# Reading a nanobody interface, side chain by side chain

Our target is an AMP-binding enzyme from Mycobacteriaceae, possibly just one domain of it. The site combines a loop, an adjoining short helix and neighbouring strands.

Here is the target: EQVKIRGYRIELGEIRSALAGLDGIEQAAVIAREDSPGDKRLVGYVTESVTGAADPADIRARLGQRLPAYMVPAAVVVLDALPLTVNGKLNVRALPAPEYIEREKYCAP

And here is our starting nanobody: DVQLQESGGGLVQAGGSLRLSCAASGSILSFRAMGWWRQAPGKEREFVARIAKGEPPLLADSVKGRFTISIDSAENTLALQMNRLKPEDTAVYYCFAQRGIRYWGQGTQVTVSS

Predicted starting complex, target first:
């Protein structure tokens, strides 16, 4: 599955495979989200093989060692389980919106 | 929707002890897992310890034998008992909980002086 983000044609399966290949990751999914109009971003969703031992920032750093910067998801979300449809396919609509790192900076009034 | 609040941090001399607590909105027994990560200045975040349903407690090698993680059902808190503290344990300690997604607290500072 391919998406286009900022002029790059991105193969989501490549990112998913890289995520799934990291130690401590049981399952992985990657989608493009547009949580703000005009702002398409890659988001990874993972389950852990050892509960509590995965950290999104660490995951992104390790991905950056394997993938070009434009393929590294803007956010990684750690889920208990990937949501599936009755047919056993990823239920994209059930995936939660992430808290993006730069958008999460604390801001005084 | 889950709010976590750490407490119990502070300044302590090397060799001393501290007990961190993490209070959660709602029943603490509803989470699949709870635990702690920490971050020292200029360093990446590092796993400390966690409790998970149906599994024995897990602790990082650097704290095994010194730290104990437990659930305090009466207080509805997660606790981290930290004994024989060393200067390298100085960090902000973050509580996390897992129920569907990963939730994080705001952190509590632990400073161990020599």
């Amino acid at each position: 599955e391919q998406v286009k983000i900022r002029g790059y044609r991105i193969e989501l399966g490549e990112i998913r495979s890289a995520l799934a290949g990291l130690d401590g990751i049981e399952q992985a999914a990657v989608i493009a989200r547009e949580d703000s109009p005009g702002d398409k971003r890659l988001v990874g969703y993972v389950t852990e093989s050892v509960t509590g031992a995965a950290d999104p920032a660490d995951i992104r750093a390790r991905l950056g060692q394997r993938l070009p910067a434009y393929m590294v998801p803007a956010a990684v979300v750690v889920l208990d389980a990937l949501p599936l449809t009755v047919n056993g396919k990823l239920n994209v609509r059930a995936l939660p919106a992430p808290e993006y790192i730069e958008r999460e900076k604390y801001c005084a009034p | 929707d889950v709010q976590l609040q750490e407490s119990g941090g502070g300044l302590v001399q090397a060799g001393g002890s501290l007990r961190l607590s993490c209070a959660a909105s709602g029943s603490i027994l509803s989470f699949r897992a709870m635990g702690w990560w920490r971050q020292a200045p200029g360093k990446e975040r590092e796993f400390v310890a966690r409790i998970a349903k149906g599994e024995p407690p897990l602790l990082a090698d650097s704290v095994k034998g010194r730290f104990t993680i437990s659930i305090d059902s009466a207080e509805n808190t997660l606790a981290l008992q930290m004994n024989r503290l060393k200067p390298e344990d100085t960090a902000v300690y973050y509580c996390f909980a897992q129920r569907g997604i990963r939730y994080w607290g705001q952190g509590t500072q632990v400073t161990v002086s020599s």

Numbering runs sequentially along each chain, rather than following an antibody scheme. Every structure and binding outcome we discuss is computed, not measured.

At the outset, the target's loop from Thr51 to Asp55 lies against binder framework residues Trp37, Arg45 and Phe47, with Arg32 and Ala33 of CDR1 and Arg50 of CDR2 meeting its threonine. The binder's CDR3 reaches target Glu48, Val78 and Asp80. Each mutant is made from, and compared with, the best design so far: the incumbent.

## 1. Arg32Gly/Phe96Met/Gly100Arg

Relative to the incumbent, Arg32Gly/Phe96Met/Gly100Arg makes the nanobody a poorer predicted binder. Removing the CDR1 arginine costs a hydrogen bond to target Thr51 and a salt bridge to target Asp80. In CDR3, Met96 still rests on target Gly52, and Arg100 reaches the backbone of target Ala94. The pose shifts, however, and binder Gln98 lets go of Asp80. We cannot apportion blame among the changes.

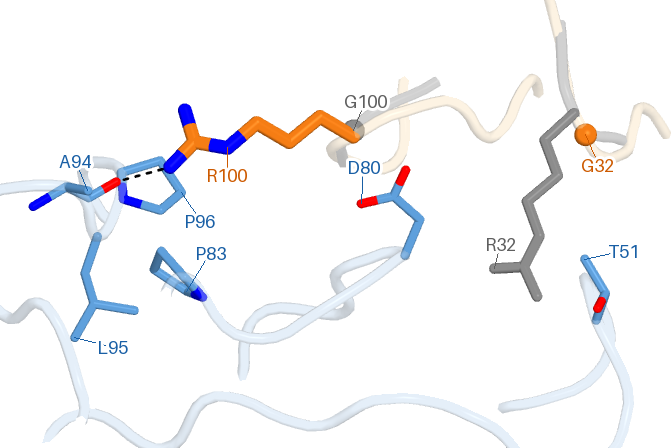
Gly100Arg and Arg32Gly near target Thr51, Asp80 and Ala94, with old side chains gray, new ones orange and target residues blue. Each close-up shows one of several predicted models, with close polar atoms joined by dashes; only those that persist from model to model count as bonds in the text.

## 2. Arg32His/Leu58Pro/Arg102Asn

Arg32His/Leu58Pro/Arg102Asn renders the nanobody far less potent in predicted binding, with no reliable pose. Leu58 in CDR2 only grazes the target, but Arg102 in CDR3 forms a salt bridge with target Glu48, hydrogen-bonds to the backbone of target Ala54 and lies along target Val78. Short, neutral asparagine is unlikely to cover that span, although the other changes may contribute.

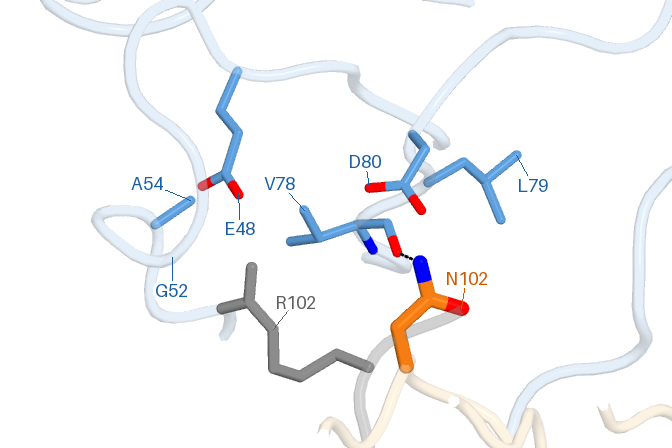
Arg102Asn beside target Glu48, Ala54 and Val78.

## 3. Ala33Tyr

For the Ala33Tyr mutant, predicted binding deteriorates sharply. The CDR1 alanine sits against target Thr51. Tyrosine keeps that contact, touches target Gly52 and hydrogen-bonds to target Glu48, but the pose moves. Presumably, making room for the ring costs more than its contacts return.

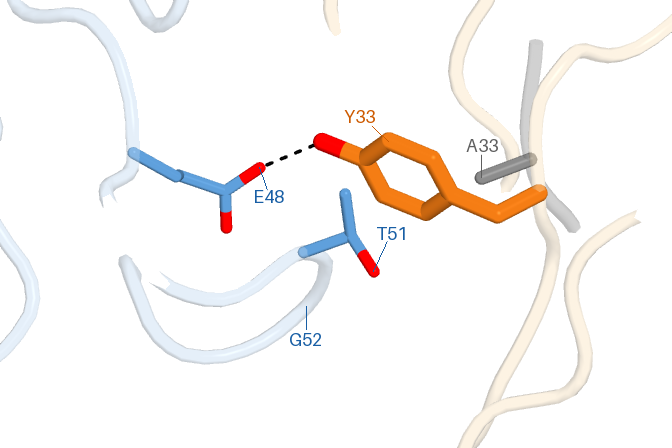
Ala33Tyr with target Glu48, Thr51 and Gly52.

## 4. Arg32His

Against the incumbent, Arg32His makes the modelled interaction weaker. Histidine rests against target Asp80 but reproduces neither the salt bridge nor the hydrogen bond to target Thr51. Binder Gln98 also loses its bond to the backbone of target Val78. Arginine's reach and charge seem better suited here.

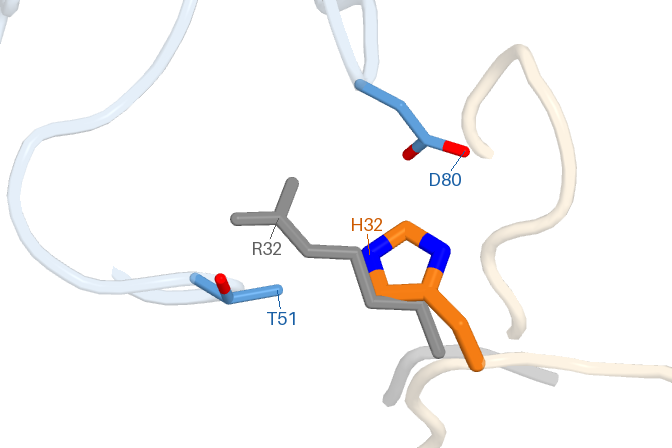
Arg32His with target Thr51 and Asp80.

## 5. Arg99His

On this prediction, Arg99His would make binding stronger, and we have a new incumbent. Either residue at this CDR3 position merely brushes target Asp80. The differences lie elsewhere: binder Ile101 now packs against target Val77, and binder Arg32 leans on target Thr51 while giving up its salt bridge. Perhaps the loop settles better, but the contacts offer no clear explanation.

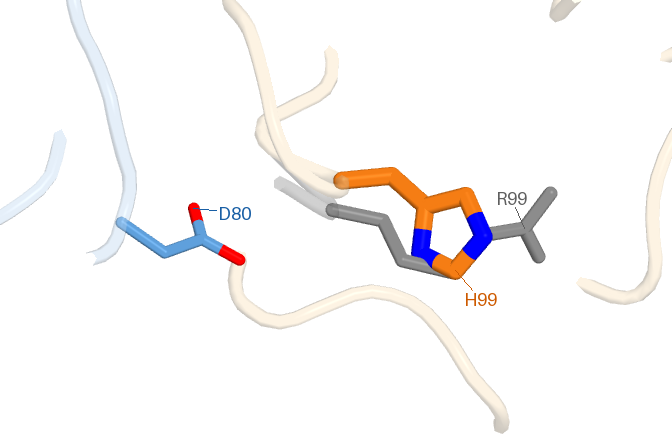
Arg99His near target Asp80.

## 6. Arg32Tyr/Ile101Trp/Arg102Met

In the Arg32Tyr/Ile101Trp/Arg102Met mutant, the nanobody's predicted hold is much weaker, and its placement is uncertain. Methionine cannot form Arg102's salt bridge with target Glu48, tryptophan adds bulk where isoleucine meets target Val77, and tyrosine removes the positive charge near target Asp80. Any of these could matter.

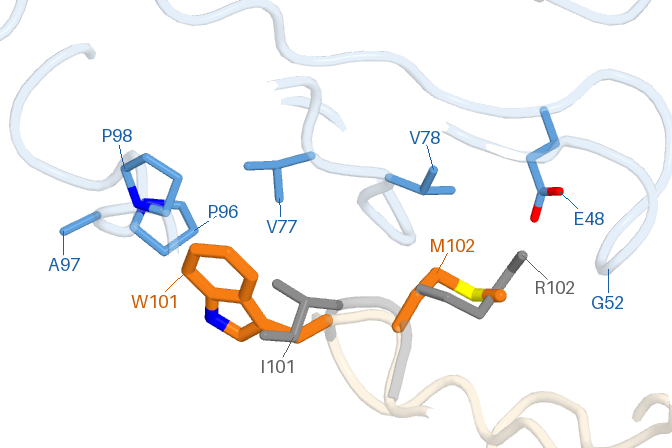
Ile101Trp and Arg102Met, laid onto the earlier design's pose, near target Glu48, Val77 and Val78.

## 7. His99Lys/Gly100Gln/Ile101Pro

Compared with the incumbent, His99Lys/Gly100Gln/Ile101Pro gives a much poorer predicted binder. Lys99 remains peripheral. Gln100 finds target Leu79 and the backbones of target Asp80 and Ala81, but glycine's backbone-to-backbone bond with Asp80 is gone. Pro101 contacts target Pro96 instead of Val77, and the pose shifts. Replacing flexible glycine and adding rigid proline may together distort CDR3.

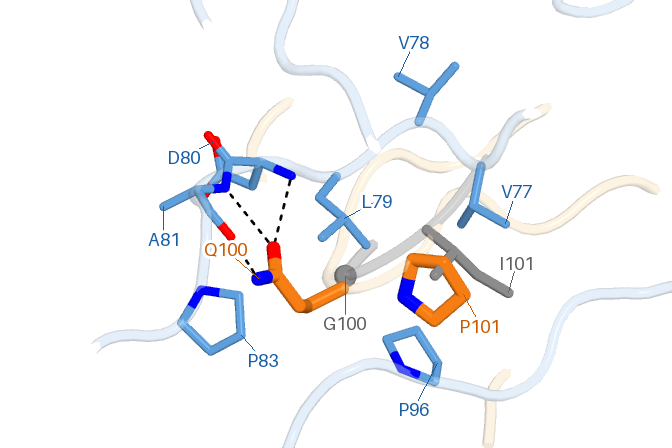
Gly100Gln and Ile101Pro among target Val77, Leu79, Asp80, Ala81 and Pro96.

## 8. Ala33Val/His99Arg/Gly100Asn

Ala33Val/His99Arg/Gly100Asn leaves the nanobody far less potent in modelled binding, and no dependable complex emerges. It undoes the histidine gain while enlarging small residues beside target Thr51 and Asp80. Crowding is plausible, but we cannot separate the effects.

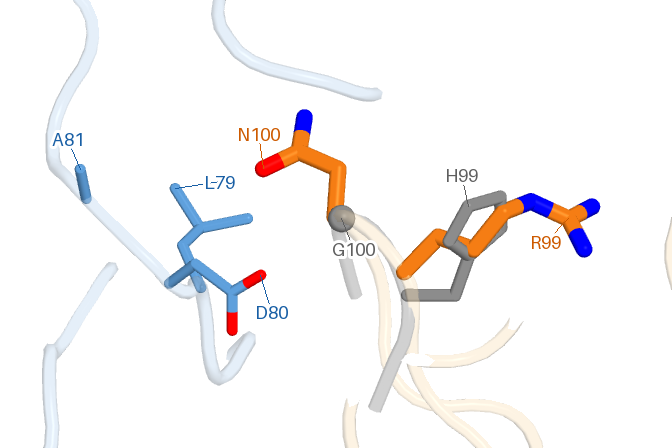
Gly100Asn and His99Arg near target Leu79, Asp80 and Ala81.

## 9. Gly100Arg

With Gly100Arg alone, predicted binding worsens greatly. Arginine keeps the backbone pairing with target Asp80 and reaches target Ala94, but drops glycine's additional bond to Asp80. Meanwhile, binder Gln98 and Arg102 lose their hydrogen bonds to the backbone of target Val78. Glycine probably permits a loop shape that keeps its neighbours aligned with the target strand.

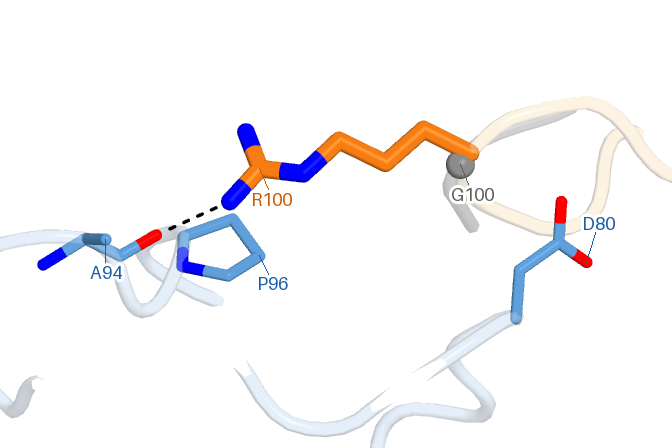
Gly100Arg with target Asp80, Ala94 and Pro96.

## 10. Arg102Pro

Relative to the incumbent, Arg102Pro makes the computed interaction much weaker, without a credible pose. Proline has no charge for target Glu48, no reach toward target Ala54 and no backbone NH to donate. It may also bend CDR3 away from target Val78.

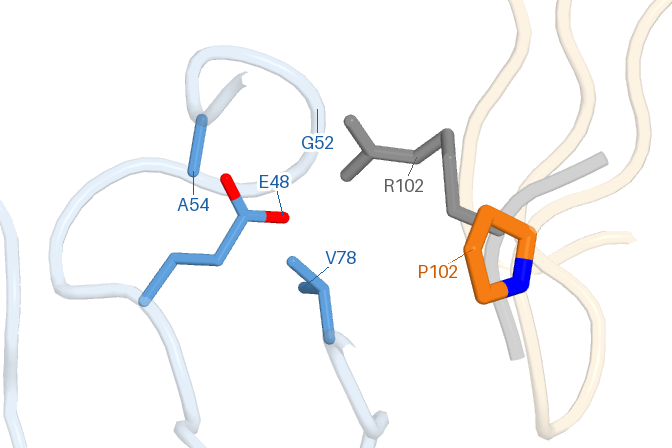
Arg102Pro near target Glu48, Ala54 and Val78.

## 11. Ala33Ile

The prediction is that Ala33Ile would weaken binding drastically, leaving the docking unresolved. Alanine only just reaches target Thr51 in the incumbent, so we might imagine room to spare. Taken with tyrosine, though, this result suggests the position has little tolerance for bulk.

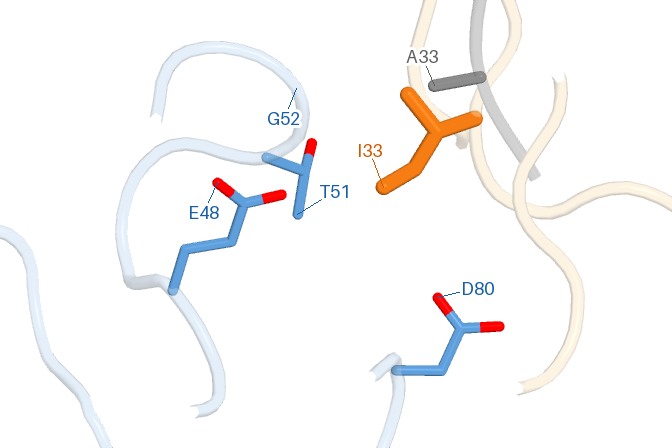
Ala33Ile near target Glu48, Thr51, Gly52 and Asp80.

## 12. Ile101Val

In the Ile101Val mutant, the predicted hold is essentially unchanged. The shorter branched side chain still packs against target Val77, which apparently suffices, although binder Arg32 loses its hydrogen bond to target Thr51. The incumbent keeps isoleucine.

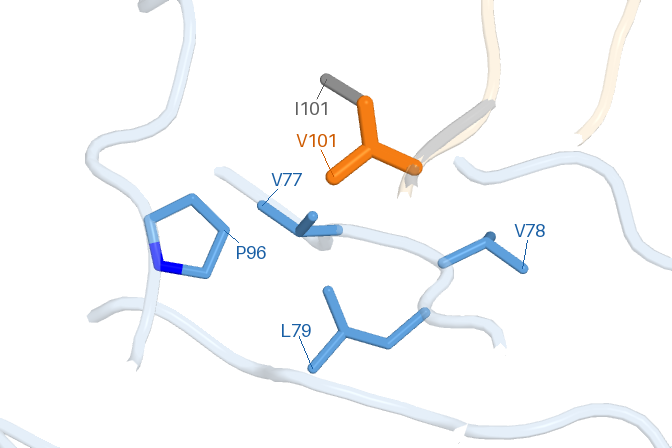
Ile101Val with target Val77, Val78, Leu79 and Pro96.

## 13. Arg32Asp

Set against the incumbent, Arg32Asp makes a far poorer predicted binder, one that cannot be placed with confidence. Arginine hydrogen-bonds to target Thr51 and lies against target Asp80. Aspartate is much shorter and would bring negative charge toward that acidic residue, so repulsion is a likely contributor.

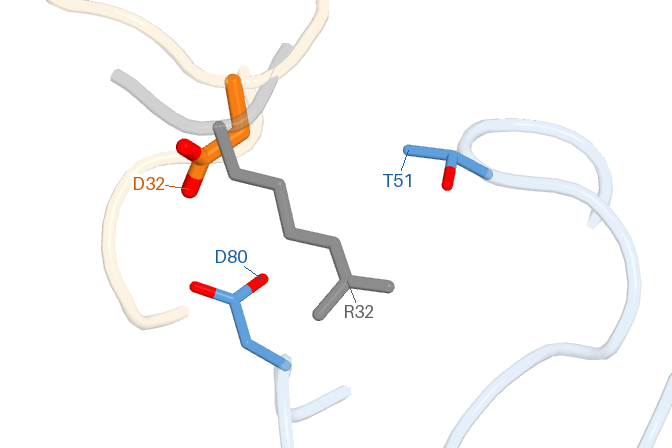
Arg32Asp near target Thr51 and Asp80.

## 14. Arg50Phe

Arg50Phe is expected to render the nanobody much less potent at binding, and no convincing arrangement appears. This CDR2 arginine hydrogen-bonds to the backbone of target Thr51. A phenyl ring cannot do that, and may leave the backbone without a polar partner.

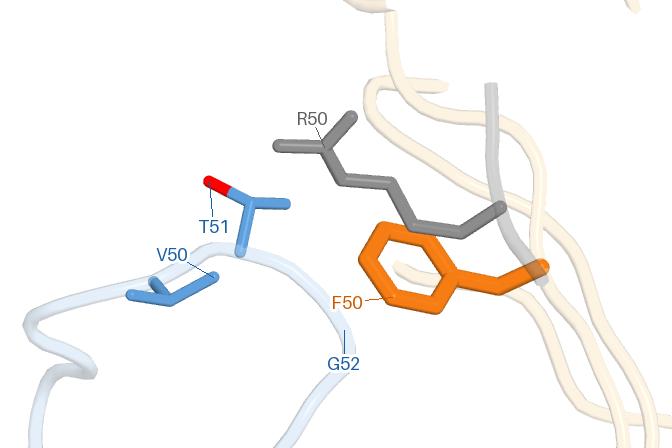
Arg50Phe near target Val50, Thr51 and Gly52.

## 15. Phe96Ala

For the Phe96Ala mutant, predicted binding improves, and it becomes the incumbent. The ring at the base of CDR3 rests on target Gly52, whereas alanine makes no lasting contact. Yet binder Ala33 now packs against target Thr51, Arg50 against target Gly52, and Phe47 against target Ala53. Binder Arg32 and Trp37 give up their hydrogen bonds to this loop. We can infer that removing bulk lets the target loop seat more comfortably.

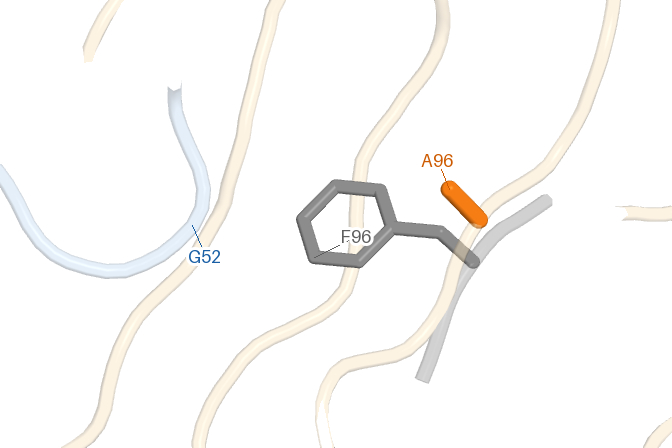
Phe96Ala beside target Gly52.

## 16. Lys53Pro

Compared with the incumbent, Lys53Pro makes the modelled interaction neither stronger nor weaker. Neither residue at this CDR2 position steadily touches the target, which probably explains the indifference. Lysine stays.

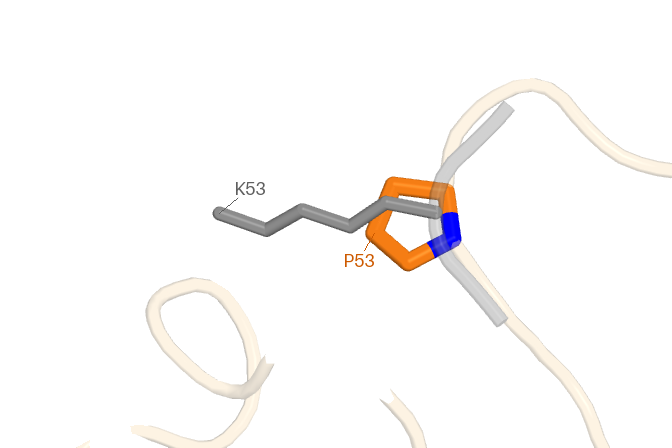
Lys53Pro, with no target residue close enough to draw.

## 17. Phe31Tyr/Ala52Val/Arg102Lys

On this prediction, Phe31Tyr/Ala52Val/Arg102Lys would strengthen binding, so all three changes enter the incumbent. Position 31 in CDR1 stays clear of the target, while Val52 in CDR2 offers target Thr51 a larger nonpolar surface than alanine does. Lys102 preserves the salt bridge to target Glu48, the bond to target Ala54 and the packing on target Val78, though the backbone pairing with Val78 and the contact with target Gly52 lapse. No single change can claim the credit.

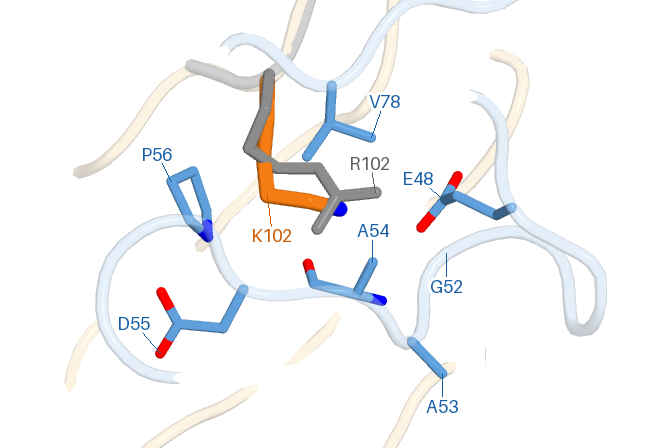
Arg102Lys with target Glu48, Gly52, Ala54 and Val78.

## 18. Ala33Pro/Gln98Met/Lys102Arg

In the Ala33Pro/Gln98Met/Lys102Arg mutant, the computed hold is far weaker, with no trustworthy pose. Earlier incumbents accommodate arginine at 102, so suspicion falls on the other changes. Methionine cannot replace Gln98's hydrogen bonds to target Val78 and Asp80, and proline constrains the backbone beside target Thr51.

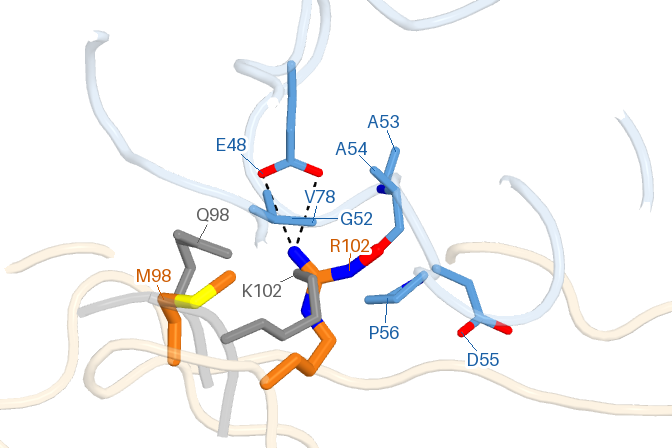
Lys102Arg and Gln98Met near target Glu48, Ala54 and Val78.

## 19. Ala33Asp/Arg50Gln/Lys102Gln

Relative to the incumbent, Ala33Asp/Arg50Gln/Lys102Gln yields a much poorer predicted binder, with its position left in doubt. Gln102 cannot form a salt bridge with target Glu48, Gln50 has less reach toward the backbone of target Thr51, and Asp33 adds negative charge facing an acidic site. Their individual costs are unknown.

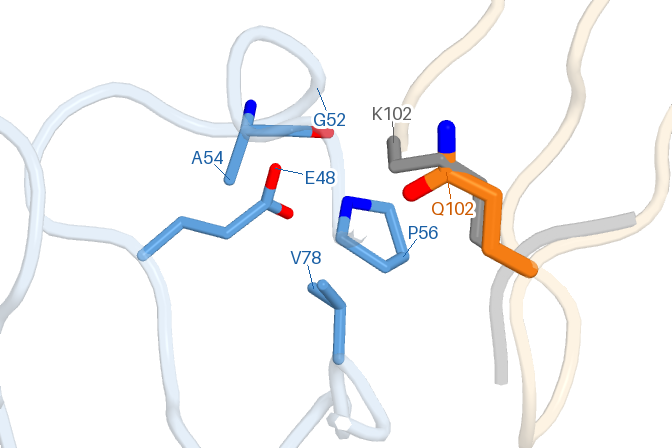
Lys102Gln, laid onto the earlier design's pose, near target Glu48, Ala54 and Val78.

## What this target wants

The best design comes from mutant 17 and carries Phe31Tyr/Ala52Val/Phe96Ala/Arg99His/Arg102Lys. Its predicted binding is far better than the starting nanobody's, and its interface is modelled with confidence.

Here is its sequence: DVQLQESGGGLVQAGGSLRLSCAASGSILSYRAMGWWRQAPGKEREFVARIVKGEPPLLADSVKGRFTISIDSAENTLALQMNRLKPEDTAVYYCAAQHGIKYWGQGTQVTVSS

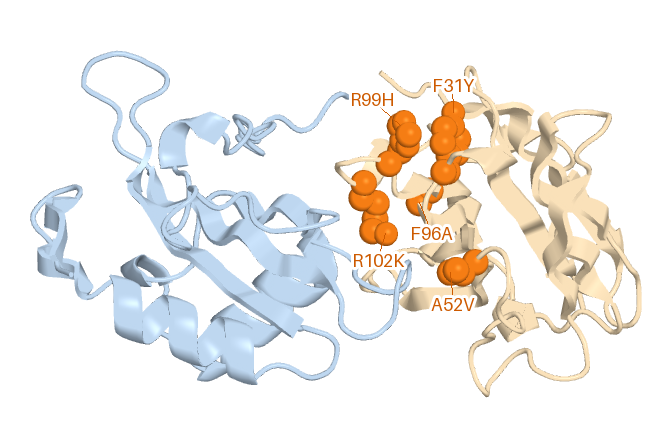
The whole final complex, with the target pale blue, the binder pale orange and side chains that differ from the start as orange spheres.

The predictions favor long, positively charged side chains at the binder's main contacts: lysine or arginine at 102 for target Glu48 and Ala54, Arg50 for the backbone of target Thr51, and Arg32 between target Thr51 and Asp80. Framework Arg45 pairs with target Asp55, and Trp37, Phe47 and Trp104 pack along the target loop, although none of these four is varied here.

Along the target strand, the favored CDR3 has Gln98 hydrogen-bonding to Val78 and Asp80, histidine at 99, glycine at 100, and isoleucine or valine at 101 against Val77. Around target Thr51 and Gly52, the predictions favor leaving room, with alanine at binder positions 33 and 96 and a compact nonpolar residue at 52.

They disfavor bulk at binder position 33, a side chain at 100, acid at 32, and giving up the basic residues at 50 or 102. Added contacts do not reliably help: the preferred designs seem to be those that give the target loop space while keeping CDR3 aligned with the strand.